A nanobody against a type I restriction-modification specificity protein

The target was a type I restriction modification DNA specificity domain-containing protein from Opitutae.

Target sequence: MAGRYKAYPEYKDSEVGWLGAIPSLWRVTALKRLCCLRTGLTPPTSNQSHYSDEETDFPWFRPEDLTEELKDSRASKYLTEAGWSMMRPVPSDSVLICCIGTIGKAGYVSCEAVTNQQITAATFRENSRYYFYVVLAARSELNESATGNVLKILNSERLGGVYFPIPPLPEQKQIARFLDHETGKIDVRDWEPAEKGEE

Starting nanobody, numbered sequentially rather than by an antibody scheme: QVQLVETGGGLVQAGGSLRLSCATSGFTFDNYIKGWYRQAPGKERELVASIVDEDFTVYADSVKGRFTISRDNAKNTISLEMNSLKPDDTAVYYCNIRSAGDPGDENWGQGTQVTVSS

Predicted starting complex, target first:
Amino acid sequence: MAGRYKAYPEYKDSEVGWLGAIPSLWRVTALKRLCCLRTGLTPPTSNQSHYSDEETDFPWFRPEDLTEELKDSRASKYLTEAGWSMMRPVPSDSVLICCIGTIGKAGYVSCEAVTNQQITAATFRENSRYYFYVVLAARSELNESATGNVLKILNSERLGGVYFPIPPLPEQKQIARFLDHETGKIDVRDWEPAEKGEE
Amino acid sequence: QVQLVETGGGLVQAGGSLRLSCATSGFTFDNYIKGWYRQAPGKERELVASIVDEDFTVYADSVKGRFTISRDNAKNTISLEMNSLKPDDTAVYYCNIRSAGDPGDENWGQGTQVTVSS
């Protein structure tokens, strides 16, 4: 069938166990070199003036708020301006990763956000939506990098040491756009370019 | 300076109950992972129960349903209610607090002995 794109012409061993073979033009590097990582916190609960009973512009995320079933995760709790002022927000288009307890549960946010201490936010320099899907695919590797058995903890050093695949930026955008449509049907490691005959 | 002081240990008959308490001082309590660990003679220290935040608490399988961890953020205390005690629960119990984001920010108490007689 003329008009369908083929799989990549060449693959190489990434030398990273959870990745296996990757297209030869892709690179790999440690997560800490791709993003800024920021672990959240809980404002002192003894001072309820930090917390709002109503929705505000100051969303505070916890692991139960993270979802891959929606384009964006939504907070169920909000801060007041006073609570927010003691936080260090992450920007829109950040990836929120649970690093205590349910390791690797992740969500994407399209707003400024803050989180509790179980979540480490990753703000990527390149396509954050692509890397959100990489985080989802990495969940087993993130769990293997965590320590503990009763309570699993993936500290920022270990999280930042996990190796991620780096396609060229145009491909990151193409992969993210495709996976947004498929919503978790395809592991990013198995992605192939579309064939030309499918218009 | 951060200090942790355990109280409430002692000798109890099997089936009995004890309440351990850990007083802490010197910082924002809410942002730390709070836990009780135990170490029996000749064994490694193991996590018994932990509070990560208001809505996330974990227990070792061996104590689930019998032990309850709680905290009082206003008083900076961590408690462990131990019910239906078994001889296998005999150990030195330690409270622990640590930061999720800074592995060097971890603090231990000196421990309190719990002995469960058959």

All structures and binding effects were computed rather than measured, and may be mistaken.

The first step put tyrosine in place of Phe56 and glycine in place of Val58, both in the binder's CDR2. Phe56 had rested on target Gly101, and Val58 on target Val150 and Leu151. Following these substitutions, predicted binding was essentially unaltered, and the starting design remained the parent. Both new residues only grazed the target, and binder Val52 lost its backbone hydrogen bond to target Gln117. The contacts did not explain why this cost so little.

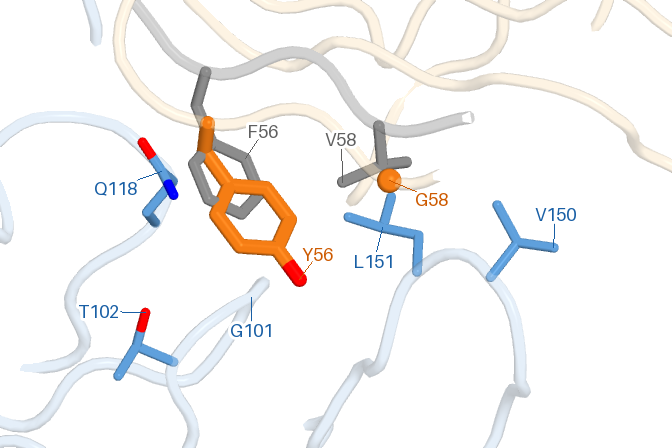
Tyrosine in place of Phe56 and glycine in place of Val58 (old side chains gray, new orange), with target Gly101, Val150 and Leu151 in blue. Each close-up shows one of several predicted models, with close polar atoms joined by dashes; the text counts only contacts that most of the models share.

Next came leucine in place of Val52 and serine in place of Asp53, also in CDR2. Besides its backbone bond, Val52 had packed against target Ile100, Gln118 and Leu151, while Asp53 had hydrogen-bonded to target Asn116. With both made, binding was predicted to be better, and this became the parent. Leu52 lay against target Gln117 and Gln118, and Ser53 made no lasting contact. Binder Ile33 gained packing against target Ile153, as did binder Phe56 against target Leu151. A snugger hydrophobic fit may have helped, though neither substitution could be credited alone.

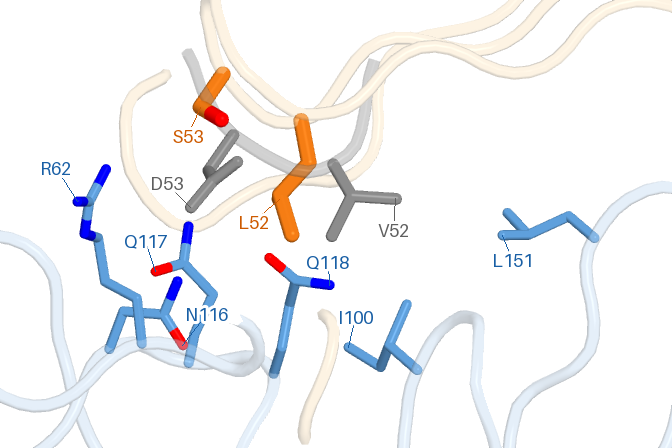
Leucine in place of Val52 and serine in place of Asp53, with target Ile100, Asn116, Gln117, Gln118 and Leu151.

Proline was then tried in place of Phe56, whose ring now covered target Ile100, Gly101, Gln118 and Leu151. If tested, this variant was expected to fall far behind the parent. It could not be placed reliably on the target, plausibly because proline both removed a broad packing surface and constrained the CDR2 backbone.

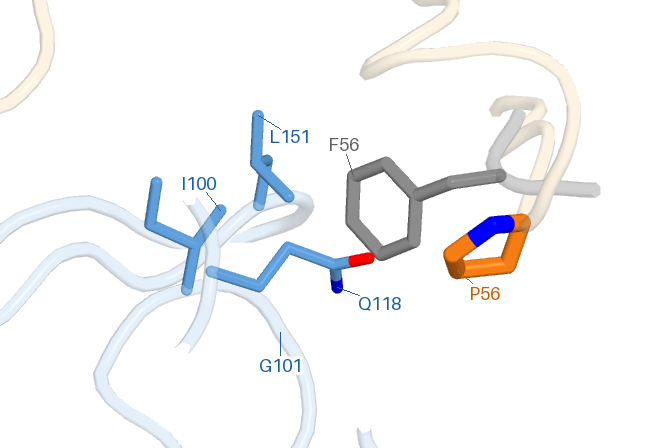
Proline in place of Phe56, with target Ile100, Gly101, Gln118 and Leu151.

In CDR3, isoleucine went in place of Arg98, which had only brushed target Leu151 and Ile153. The modelled nanobody bound about as before, and the parent was kept. Ile98 found no stable partner, although binder Pro103 picked up target Asn155. The arginine apparently contributed little.

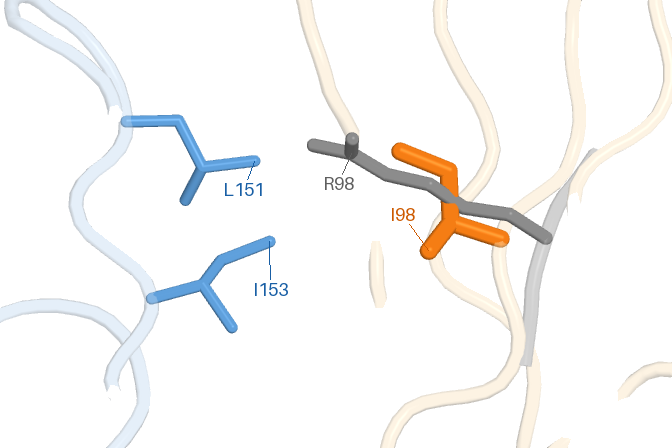
Isoleucine in place of Arg98, with target Leu151 and Ile153.

The next step combined serine in place of Asp30 in CDR1 with glycine in place of Ser50 in CDR2. Asp30 had sat against target Thr42, Pro44 and Thr45, hydrogen-bonding to Thr45's side chain and backbone and, through its own backbone, to target Gln117. Ser50 had just reached target Leu151. The predicted consequence was greatly weakened binding. No dependable binding geometry emerged. Disruption of the Asp30 network seemed the likelier cause, since serine is shorter and uncharged, but the glycine may have contributed.

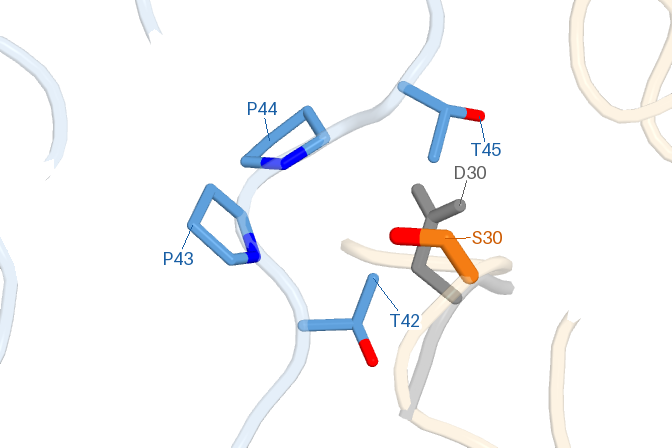
Serine in place of Asp30, with target Thr42, Pro43, Pro44 and Thr45.

Tryptophan in place of Tyr59 altered a CDR2 residue that had skimmed target Val150. The prediction classed this substitution as affinity-lowering. The larger ring touched Val150 just as lightly, so the contacts offered no explanation.

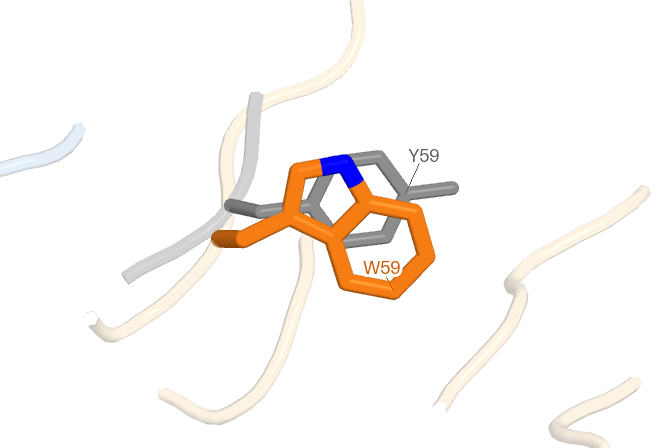
Tryptophan in place of Tyr59, with no target residue near enough to be drawn.

Tyrosine in place of Ile33 in CDR1 was paired with methionine in place of Phe56. Ile33 had leaned on target Leu151 and Ile153, and Phe56 on target Ile100, Gly101, Gln118 and Leu151. Following the pair, computed binding was sharply reduced. The nanobody adopted a different pose, with Tyr33 against target Cys36, Thr123 and Arg125, hydrogen-bonded to the backbones of the first two, and Met56 against target Cys36 and Arg38. Changing two hydrophobic contacts together probably spoiled the original fit.

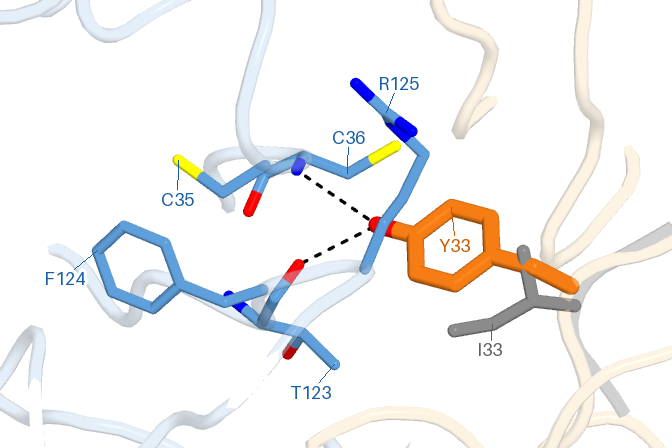
Tyrosine in place of Ile33, with the old binder laid onto the new pose beside target Cys36, Thr123 and Arg125.

Phenylalanine then went in place of both Leu52, which had packed against target Gln117 and Gln118, and Arg98, at the fringe of target Leu151 and Ile153. With these made, binding was expected to be much poorer. The model gave no trustworthy complex. Since position 98 had tolerated isoleucine, crowding at 52 was the stronger suspect, although the effects were not separated.

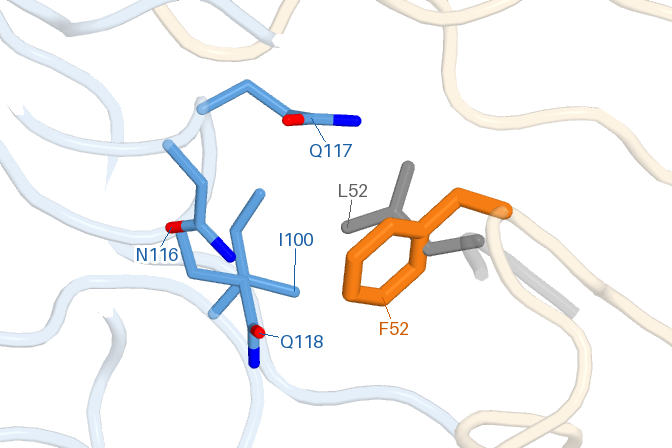
Phenylalanine in place of Leu52, with target Ile100, Asn116, Gln117 and Gln118.

Histidine in place of Leu52 changed only the residue facing target Gln117 and Gln118. The prediction put this variant far behind the parent. Its position on the target was unresolved, suggesting that a flat, polar ring could not stand in for a branched aliphatic side chain here.

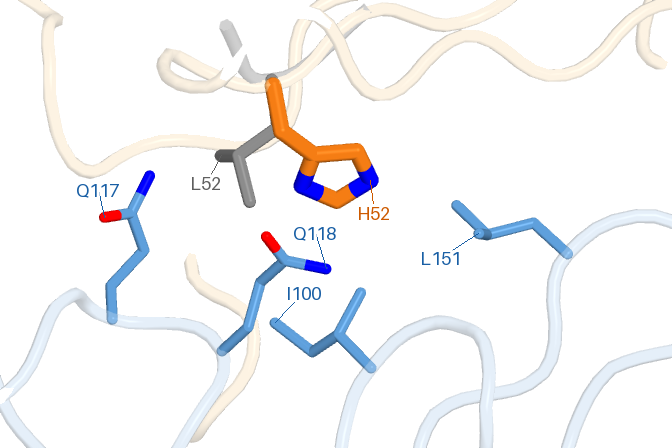
Histidine in place of Leu52, with target Ile100, Gln117, Gln118 and Leu151.

The following step put valine in place of Leu52, beside the same glutamines, and asparagine in place of Asp55. That CDR2 aspartate had formed a salt bridge with target Arg62 while lying near the like charge of target Glu64. The nanobody was predicted to bind much as before, and the parent stayed. Val52 recovered its original contacts, Asn55 hydrogen-bonded to Glu64, and binder Ser53 bonded to target Gln118, while binder Ile33 lost target Ile153. Gains and losses may have cancelled, with the neutral amide giving up both an attraction and a repulsion.

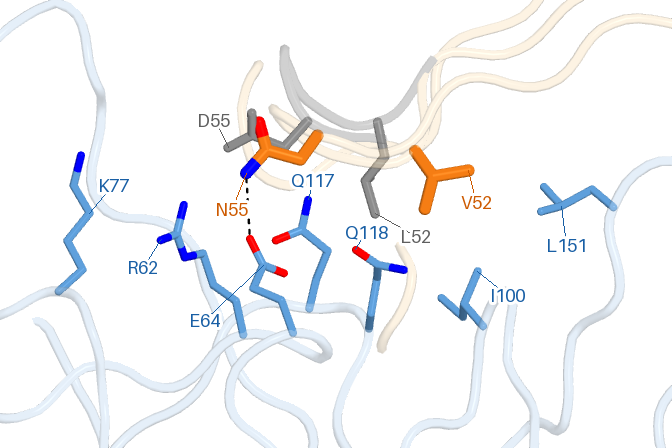
Valine in place of Leu52 and asparagine in place of Asp55, with target Arg62, Glu64, Ile100, Gln117 and Gln118.

Aspartate in place of Leu52 came next, with phenylalanine in place of Val58. The leucine had contacted target Gln117 and Gln118, and the valine target Val150 and Leu151. The computed consequence was severely weakened binding. No convincing arrangement was found. Burying a charge at 52, adding bulk at 58, or both could have been responsible.

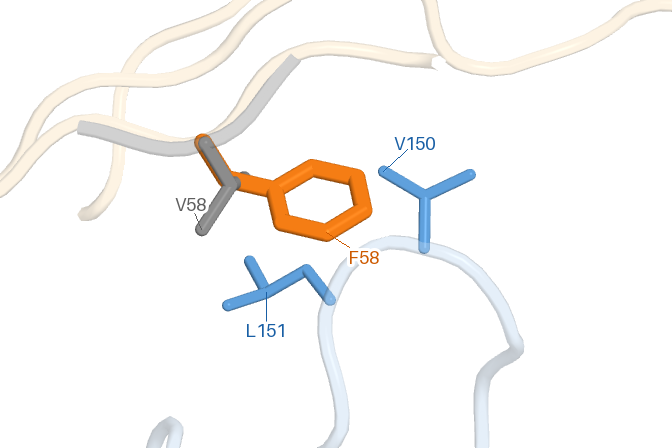
Phenylalanine in place of Val58, laid onto the parent's pose beside target Val150 and Leu151.

Glutamine was then put in place of the binder's own Gly101, a CDR3 residue with no persistent target contact. This variant was predicted to be affinity-enhancing and became the parent. Gln101 packed against target Thr39 and Asn155 and hydrogen-bonded to both the backbone and side chain of target Ser156. The long amide side chain reached a polar patch that glycine could not, which probably outweighed the loss of packing between binder Asp30 and target Thr42.

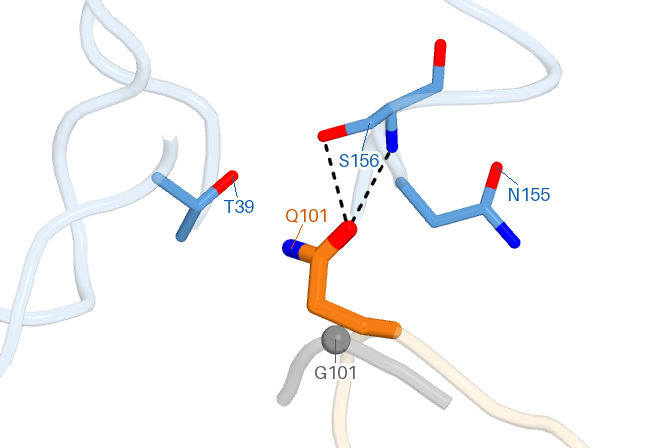
Glutamine in place of binder Gly101, with target Thr39, Asn155 and Ser156.

Glutamine in place of Asn31 in CDR1 was combined with tyrosine in place of Ala100 in CDR3. Asn31 had nestled against target Leu41 and Thr42, hydrogen-bonding to the latter's backbone, and Ala100 had touched target Ile100. Following these substitutions, predicted binding was greatly reduced. Gln31 lost the bond and most of the packing. Tyr100 contacted target Thr39, Ile100 and Ile153 and bonded to the backbone of target Gln117, while binder Gln101 traded packing on Thr39 for a hydrogen bond. The additions may have failed to replace a precisely fitted asparagine, or the tyrosine may itself have strained the interface.

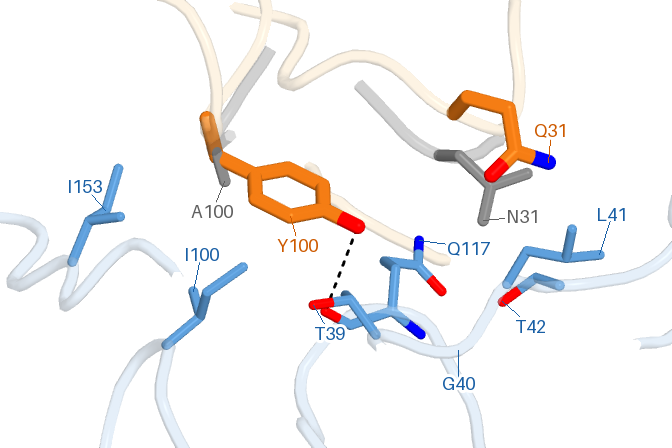
Tyrosine in place of Ala100 and glutamine in place of Asn31, with target Thr39, Leu41, Thr42, Ile100 and Gln117.

Aspartate went in place of Thr28, a CDR1 residue in glancing contact with target Pro44. With this made, binding was expected to be better, and the substitution was carried forward. Asp28 itself only grazed target Leu41, but binder Asp30 regained target Thr42, and binder Gln101 added a backbone hydrogen bond to target Asn155. The benefit was perhaps indirect, through loop positioning or charge.

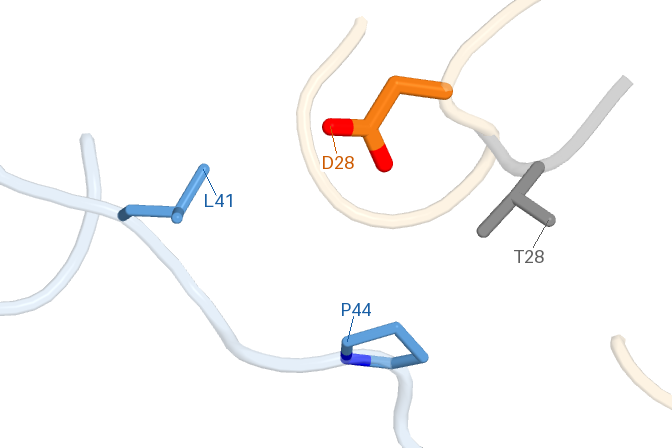
Aspartate in place of Thr28, with target Leu41 and Pro44.

Isoleucine was then tried in place of Asp28, at the edge of target Leu41. If tested, it was expected to come out behind the parent. Ile28 held no consistent contact, so a hydrophobic side chain seemed to gain nothing at this peripheral position.

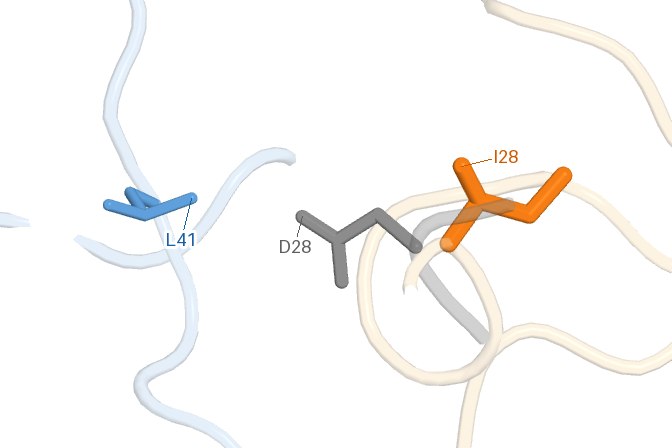
Isoleucine in place of Asp28, with target Leu41.

The best design overall carried Asp28, Leu52, Ser53 and Gln101. It was predicted to bind far better than the starting nanobody, with a confidently modelled interface.

Final sequence: QVQLVETGGGLVQAGGSLRLSCATSGFDFDNYIKGWYRQAPGKERELVASILSEDFTVYADSVKGRFTISRDNAKNTISLEMNSLKPDDTAVYYCNIRSAQDPGDENWGQGTQVTVSS

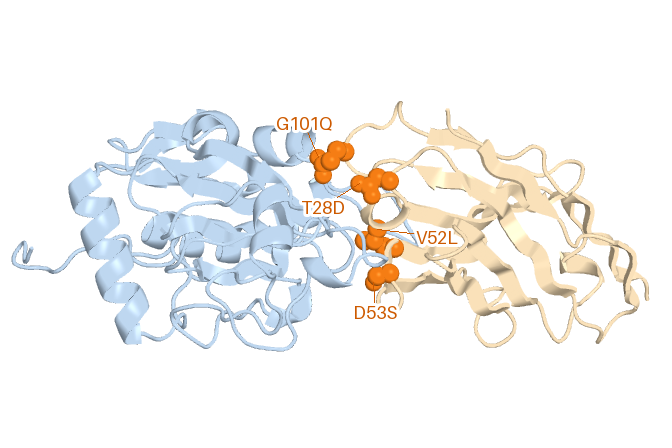
The final complex, with the target pale blue, the binder pale orange and the side chains that differ from the start as orange spheres.

Taken together, the predictions favored hydrophobic packing flanked by well-fitted polar contacts. Binder Ile33, Leu47, Leu52, Phe56, Val58 and Ala100 covered the target surface formed by Ile100, Val150, Leu151 and Ile153. Position 52 suited leucine or valine, and position 56 an aromatic ring. In CDR1, the short polar Asp30 and Asn31 held the target's Leu41 to Thr45 loop, helped by framework Asn73, and aspartate was the preferred residue of those tried at 28. In CDR3, glutamine at 101 engaged target Asn155 and Ser156. The charges at binder positions 55 and 98 appeared dispensable.

The predictions argued against histidine at binder position 52, proline at 56, tryptophan at 59 and isoleucine at 28. Less certainly, because those substitutions came in pairs, they also disfavored phenylalanine or aspartate at 52, shortening Asp30, lengthening Asn31, and large rings at 33, 58 or 100.